Designing a minibinder against 2-hydroxychromene-2-carboxylate isomerase

A loop methionine stands out on this face of the target, 2-hydroxychromene-2-carboxylate isomerase, because two of the starting binder's three helices meet it. The 79-residue minibinder makes most of its contacts through helix 1, which runs from a basic patch across a largely nonpolar surface. All structures here are computed, so every effect on binding is a prediction rather than a measurement.

Target sequence: MTPDPAPSVQMWFDFASPYSYLAIARVGPLARQAGVTLVLRPFLLGPIFQTQGWQDSPFRLFPGKGAYMMRDVARLADKYGLPYRRPSIFPRMSVLAARLALLGQDETWGLDFCRAVFAANFAADQDIQAEDVMHTLLTDLGLDADDWLARARSDACKEALRRQVDQARQLGIFGAPTFMVQGEMFWGNDRLEDALQWARERVH

Starting binder sequence: SELDDEDLEEFVDELVLNVLWWIEENALNPDDPSASKAWIKFLKKVLKRLAKNFDLDDDEADKLFDKVVKEVEEFLKKQ

The predicted pose of the binder on its target:
């Protein structure tokens, strides 16, 4: 008799995405309560939008949509009791943070690191592409920051992130956050609970 | 650090996104000849910060600059 795998949800996110900030704060407790394993999948929106010729970026098609998004994120952060400051530079380049999150995606510290990076970006208005910012976040988690930063610079890590971005592209992911459950796609922070419920029901 | 061609592509895409957001937030008219001077100045400032914070050398920064300018100009041309 082969035991059934535990239900899981993949959270695909970019640290530049303010809606991913809202979702990362909620996903841990909600997944735990649902008995669903969270699988972290950092990626980059830039390459996704480049593939679409920048025609589907939220700011190209609807000039006022970016301003609306900033107000909506602020309202939702307030609703959730989350600290939020409009970033002085948006979107922030997130390649270094994504590499570190990829290295941590199967580690016990992975979710805490992701939450810390999002908070640095959206609560503290810090530059998440800066090595000194990442060093501080890793050190605050009790990690050897020099070692993890060196691993993030390795060819293996660079290639792994490229493959994960290519996988996002192949899955048809067009935004962040996106929750994937055995091929079923749930796009947006407001679909998090739906994705978790879907995963629970598929297990029986 | 030294960027290979795939690293360069990722950085370019992220920088293009940053520049396009800045153009929209500052309501630049892409048909105005002075608009190119404005967003190129912004891009230079971003790259200078990136080089300091992420340890890019001058050659890497020059490659990023040239590719980002080309990509943004091609996008604006299609408007």
């Amino acid at each position: 008799m082969t035991p059934d795998p535990a239900p899981s949800v993949q959270m695909w996110f970019d640290f530049a995405s303010p809606y991913s900030y809202l979702a990362i704060a909620r996903v841990g407790p909600l997944a735990r309560q649902a008995g669903v394993t969270l699988v972290l999948r950092p990626f980059l929106l830039g390459p996704i939008f480049q593939t679409q010729g920048w025609q589907d970026s939220p700011f190209r098609l609807f000039p006022g949509k970016g301003a609306y998004m900033m107000r909506d994120v602020a309202r939702l952060a307030d609703k959730y009791g989350l600290p939020y400051r409009r970033p002085s530079i948006f979107p922030r380049m997130s390649v270094l943070a994504a590499r570190l999150a990829l290295l941590g995606q199967d580690e016990t510290w992975g979710l805490d690191f992701c939450r810390a990076v999002f908070a640095a970006n959206f609560a503290a208005d810090q530059d998440i592409q800066a090595e000194d910012v990442m060093h501080t976040l890793l050190t605050d988690l009790g990690l050897d920051a020099d070692d993890w930063l060196a691993r993030a610079r390795s060819d293996a890590c660079k290639e792994a992130l490229r493959r994960q971005v290519d996988q996002a592209r192949q899955l048809g992911i067009f935004g962040a956050p996106t929750f994937m459950v055995q091929g079923e796609m749930f796009w947006g922070n407001d679909r998090l609970e739906d994705a978790l419920q879907w995963a629970r029901e598929r297990v029986h | 650090s030294e960027l290979d061609d795939e690293d360069l592509e990722e950085f370019v895409d992220e920088l293009v996104l940053n520049v396009l957001w800045w153009i929209e937030e500052n309501a630049l008219n892409p048909d105005d000849p002075s608009a190119s001077k404005a967003w190129i100045k912004f891009l230079k400032k971003v790259l200078k910060r990136l080089a300091k914070n992420f340890d890019l050398d001058d050659d890497e920064a020059d490659k990023l600059f040239d590719k980002v300018v080309k990509e943004v100009e091609e996008f604006l041309k299609k408007q």

That methionine is target M93. Each round makes substitutions in the current lead, the best binder so far, and is judged against it.

Round 1. Problem: What follows from changing D to A at position 13, in helix 1? Solution: The modelled interface improves greatly, and this design becomes the current lead. Alanine rests against target G46, P47 and Q50, as aspartate does, while binder N18 gains a hydrogen bond to the backbone of target M93. The substitution probably avoids the cost of burying a charge that has no partner.

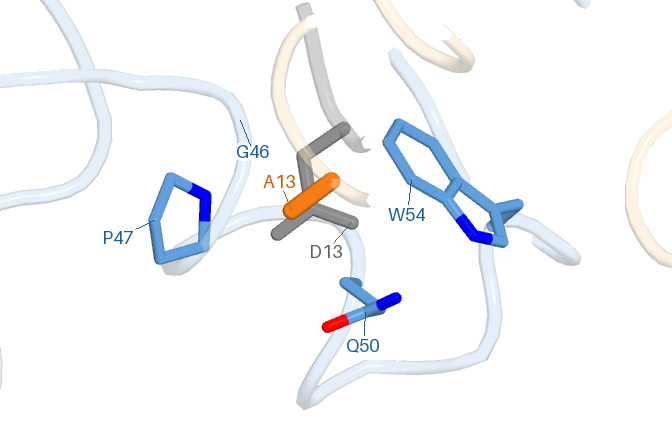
D to A at position 13, with the old side chain gray, the new one orange, and target G46, P47, Q50 and W54 blue. Throughout, dashed lines are the polar contacts of just the one model drawn; the description keeps to bonds found in a majority of the models.

Round 2. Problem: How does the design fare with E to M at position 9 and F to Y at position 11, both in helix 1? Solution: It scores far below the current lead. Position 9 only grazes target Q50 either way. Tyrosine presses more closely on target M93 and V95, but binder N18 loses its new hydrogen bond. A hydroxyl may suit this nonpolar spot poorly, though neither substitution is tested alone.

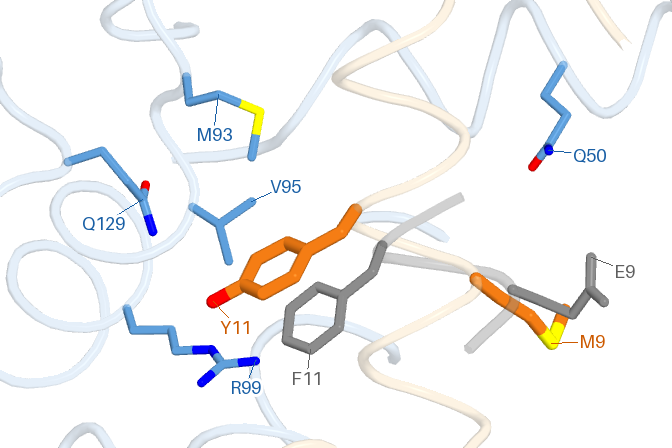
F to Y at position 11 and E to M at position 9, with target Q50, M93 and V95.

Round 3. Problem: What about W to F at position 21, in helix 1, with E to L at position 71, in helix 3? Solution: The pair is predicted to be tolerated, and the current lead stays. Phenylalanine keeps target F59 and P91 but gives up A16 and F90, while leucine forfeits hydrogen bonds to target Q50 and W54. New hydrogen bonds from binder E9 and E24 may compensate.

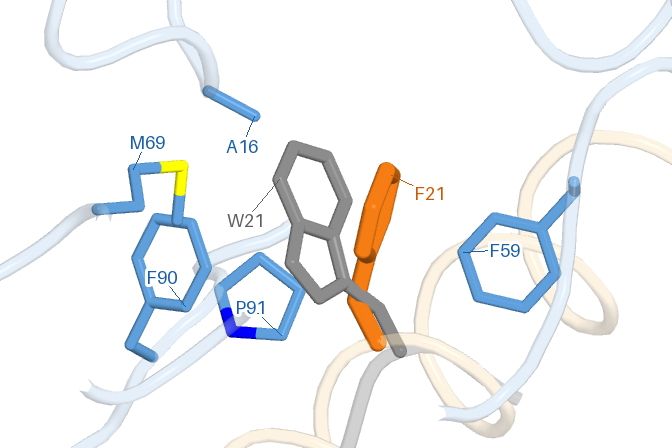
W to F at position 21, with target A16, F59, F90 and P91.

Round 4. Problem: What happens with L to Y at position 50, in helix 2, and F to Y at position 75, in helix 3? Solution: The modelled interface deteriorates sharply. Binder Y50 stays on target M93 and adds a hydrogen bond to its backbone, while Y75 keeps target W54 but loses R60. The binder shifts, and its E14 leaves target L44, P47 and V95, suggesting that the added bulk disturbs helix 1.

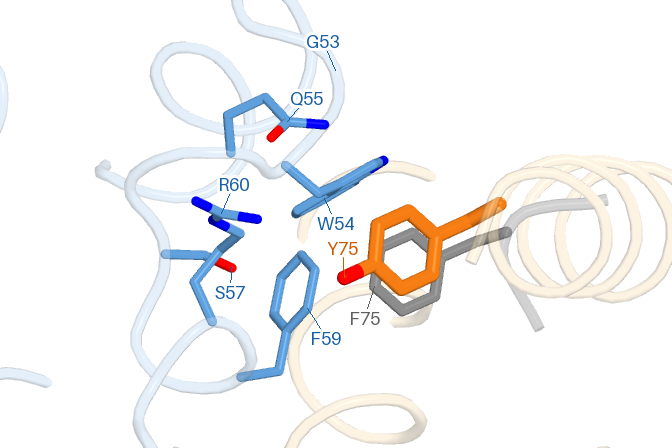
F to Y at position 75, with target W54, Q55, F59 and R60.

Round 5. Problem: What is the effect of N to W at position 18, in helix 1, plus V to H at position 46, in helix 2? Solution: The pair is expected to hurt considerably. Tryptophan adds contacts with target R92 and Q129, and hydrogen-bonds to the backbone of P91 instead of M93. Histidine meets target I89, whereas valine meets M93. Larger side chains may crowd this loop.

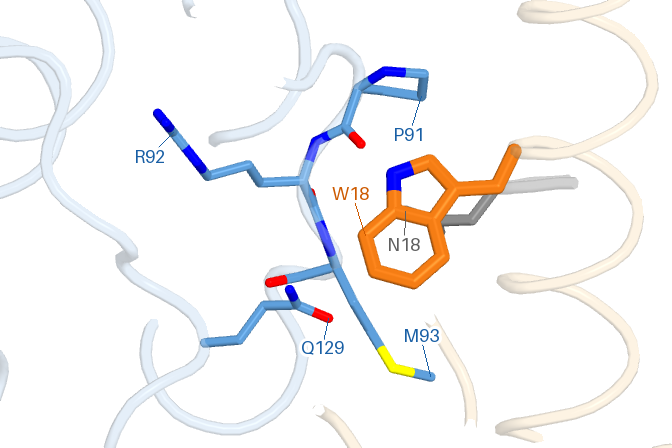
N to W at position 18, with target P91, R92, M93 and Q129.

Round 6. Problem: How do E to F at position 10, in helix 1, and F to Y at position 42, in helix 2, perform? Solution: Together they are predicted to be advantageous, and both are carried forward. Where glutamate lies against target L44 alone, phenylalanine also reaches P47, L161, R162 and V165. Position 42 goes from glancing contact to resting on target I89 and hydrogen-bonding to the P91 backbone. Nonpolar burial and the new bond could both contribute.

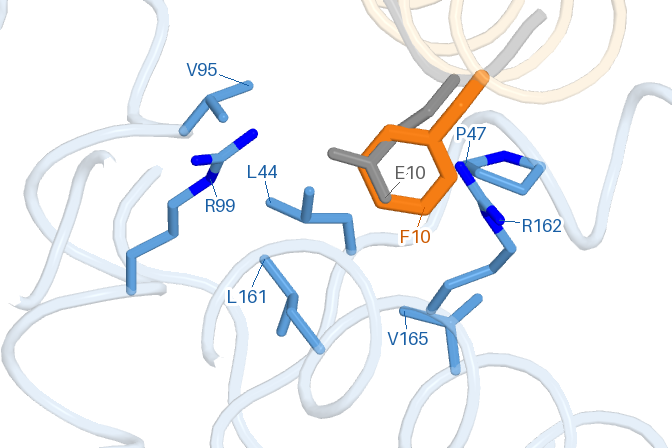
E to F at position 10, with target L44, P47, L161, R162 and V165.

Round 7. Problem: What comes of D to Y at position 7 and E to F at position 14, both in helix 1? Solution: The variant is far inferior by the score. Tyrosine meets target V95, R99 and K158 but sacrifices salt bridges to K158 and R162. Phenylalanine lies along target P91, R92 and M93, without glutamate's hydrogen bond to the G46 backbone. The binder moves, plausibly because these polar anchors are gone.

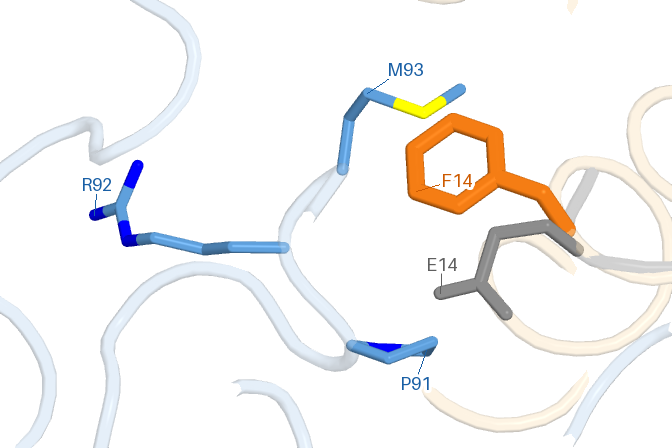
E to F at position 14, with target P91, R92 and M93 and the old binder overlaid on the new pose.

Round 8. Problem: What does N to Q at position 26, late in helix 1, do? Solution: It is predicted to be very damaging. Asparagine just brushes target F90, and glutamine has no lasting contact. Elsewhere, binder E24 loses its salt bridge to target K65 while binder D7 gains one to target R99. The local contacts do not explain so large an effect.

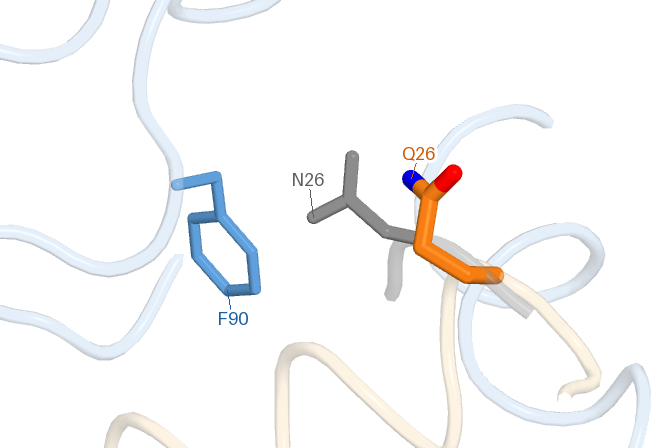
N to Q at position 26, with target F90.

Round 9. Problem: What if helix 1 takes E to P at position 9 and E to R at position 14? Solution: The modelled interface deteriorates severely. Arginine replaces a like-charge approach to target D14 with a salt bridge, but the hydrogen bond to G46 disappears. The binder shifts, and its L17 leaves target L45 and G46. Proline loses a hydrogen bond to target Q50 and may distort the helix, so either substitution could be responsible.

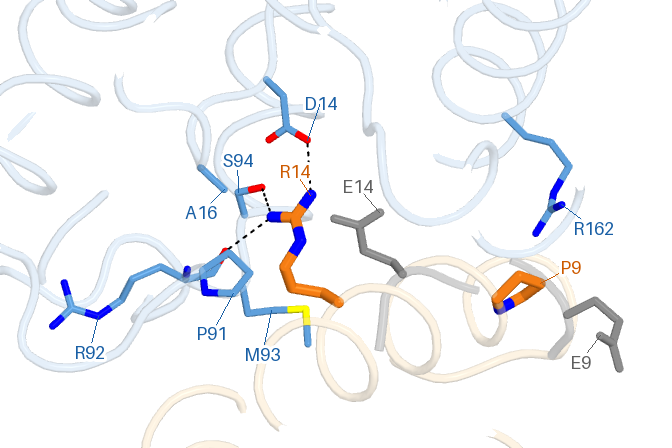
E to R at position 14 and E to P at position 9, with target D14, R92, M93 and S94.

Round 10. Problem: Where do D to A at position 7 and N to I at position 26, near opposite ends of helix 1, leave the design? Solution: It scores far below the current lead. The binder cannot be placed reliably, so its new contacts are unknown. Alanine cannot form aspartate's salt bridges to target K158 and R162, which may matter, but round 8 shows that position 26 is sensitive by itself.

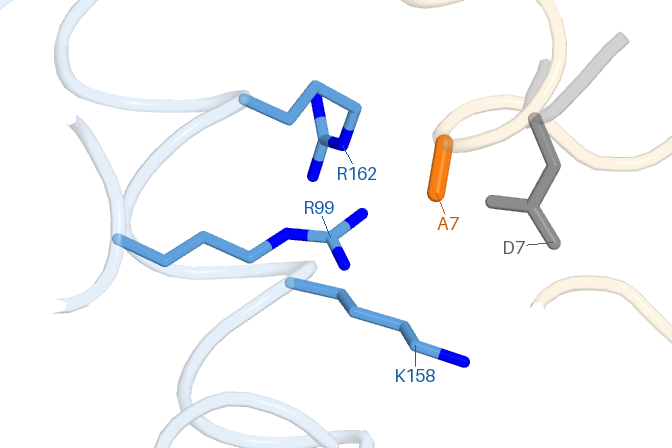
D to A at position 7, with target R99, K158 and R162.

Round 11. Problem: What results from A to M at position 13 and W to R at position 21, both in helix 1? Solution: These substitutions are expected to hurt badly. Methionine keeps target P47 and Q50 but loses G46. Arginine retains only target F59 and P91 from tryptophan's broad footprint. Bulk at position 13 or charge among nonpolar neighbors at position 21 could account for this.

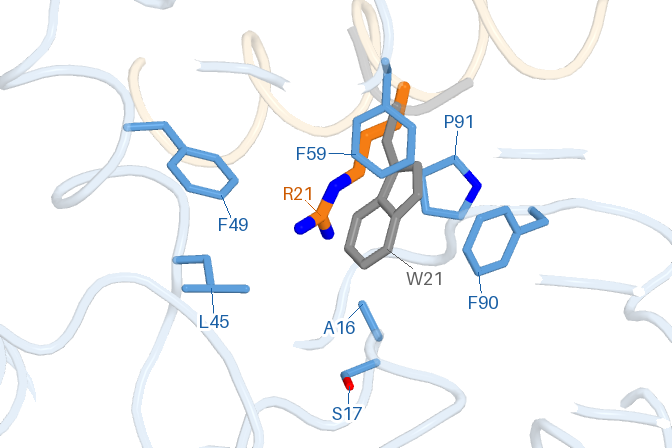
W to R at position 21, with target A16, F59, F90 and P91.

Round 12. Problem: How does P to D at position 30, in a loop, combine with E to L at position 71, in helix 3? Solution: The design scores about level with the current lead and is not adopted. Before and after, position 30 makes no persistent contact and position 71 only skims target Q50 and W54. Both appear peripheral in this design.

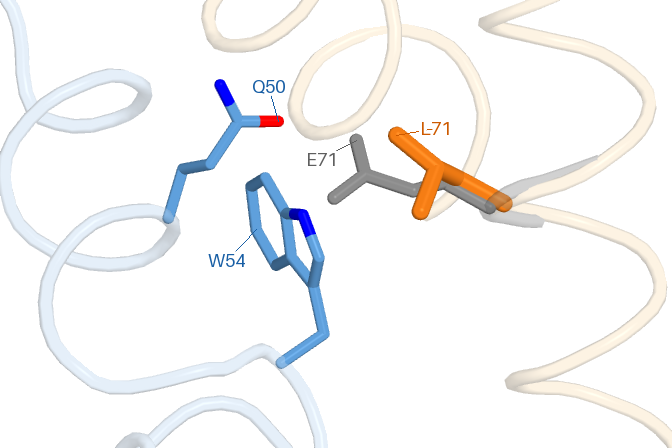
E to L at position 71, with target Q50 and W54.

Round 13. Problem: What follows from E to K at position 14, in helix 1, and L to Y at position 76, in helix 3? Solution: The pair is predicted to be highly damaging. Lysine forms a salt bridge with target D14 but lacks the bond to G46, and the binder shifts. Tyrosine loses leucine's faint contact with target L61. The resemblance to round 9 suggests that reaching target D14 pulls helix 1 out of place.

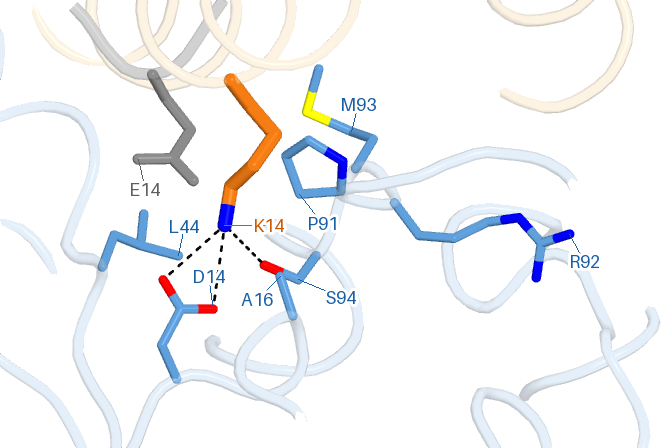
E to K at position 14, with target D14, A16, M93 and S94.

Round 14. Problem: What happens with W to M at position 21, in helix 1, and R to L at position 49, in helix 2? Solution: This design is superior by the score and becomes the current lead. Methionine covers less than tryptophan but keeps target F59, F90 and P91. Leucine stays on target Q129 and gives up a salt bridge to D127. Binder E24 and F75 gain hydrogen bonds to target F62 and Q55, respectively, hinting at a better overall fit that cannot be credited to one substitution.

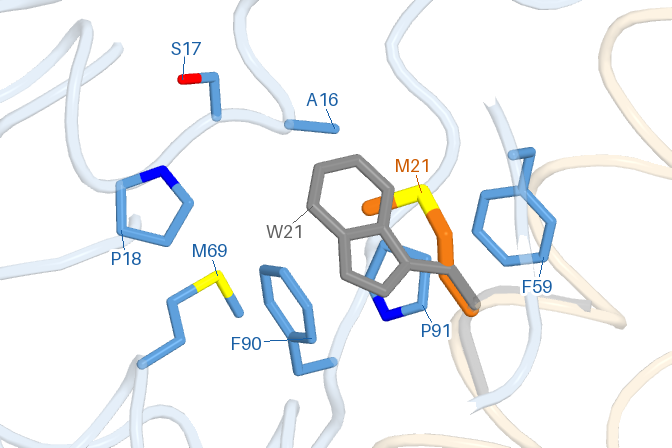
W to M at position 21, with target F59, M69, F90 and P91.

Round 15. Problem: What is the effect of E to R at position 6, early in helix 1? Solution: The modelled interface deteriorates. Arginine trades glutamate's salt bridge with target R162 for one with D155, and binder D7 also loses its bridge to R162. A positive charge probably sits less comfortably beside target K158 and R162.

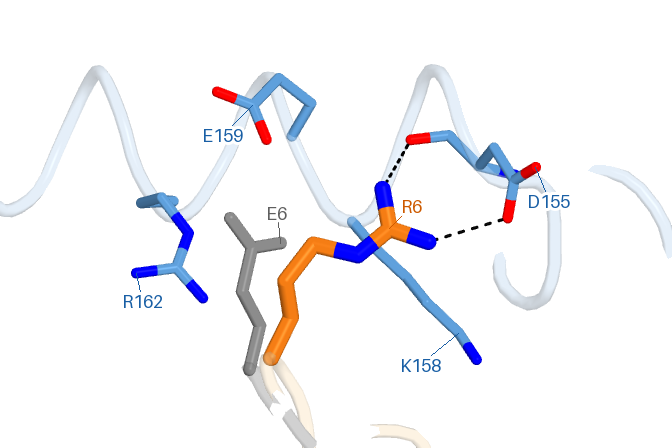
E to R at position 6, with target D155, K158 and R162 and the old binder overlaid on the new pose.

Round 16. Problem: How do E to V at position 14, in helix 1, and N to Y at position 53, in helix 2, fare? Solution: The variant is far inferior by the score. Valine touches target P47, M93 and V95 but loses L44 and the bond to G46. Tyrosine rests on target L96, E131 and R153, exchanging hydrogen bonds with Q129 and R153 for one with L149. Losing glutamate is again a plausible cause, though tyrosine may contribute.

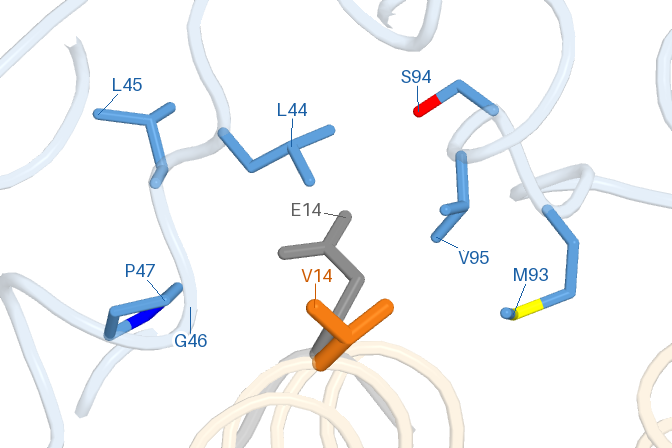
E to V at position 14, with target L44, G46, P47, M93 and V95.

The best design overall comes from round 14 and carries F10, A13, M21, Y42 and L49. It scores far above the start, and its interface is predicted with confidence.

Final binder sequence: SELDDEDLEFFVAELVLNVLMWIEENALNPDDPSASKAWIKYLKKVLKLLAKNFDLDDDEADKLFDKVVKEVEEFLKKQ

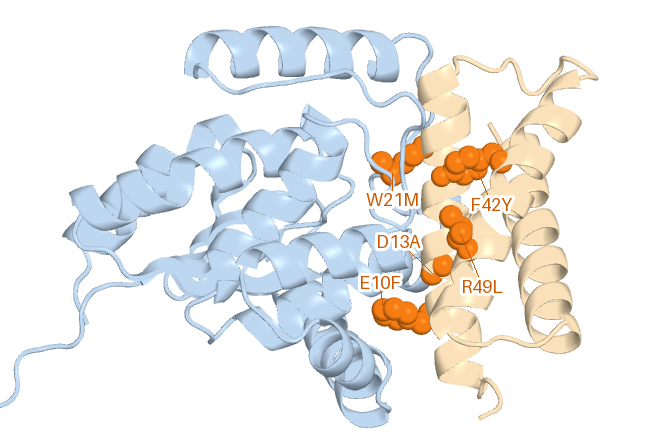
The final complex, with the target pale blue, the binder pale orange and the side chains that differ from the start as orange spheres.

The predictions favor an interface carried by helix 1. They prefer acids at binder positions 6 and 7, facing the basic patch at target K158 and R162, and a small uncharged residue at 13, over target G46 and P47. Glutamate appears preferred at 14, where it bonds to the target backbone despite nearby D14, although every replacement comes with a second substitution. Binder L17 and L20 cover target W54 and F59, while binder E24 and E25 pair with target K65 and R86.

Paired substitutions support phenylalanine at binder position 10 for the patch around target L44, a nonpolar side chain such as methionine at 21, tyrosine at 42 and leucine at 49. The predictions argue against positive charge at 6 and glutamine at 26. With less certainty about individual causes, they also discourage positive charge at 14 or 21, bulk at 13, and larger side chains at 11, 18, 46 and 50, where the binder surrounds target M93.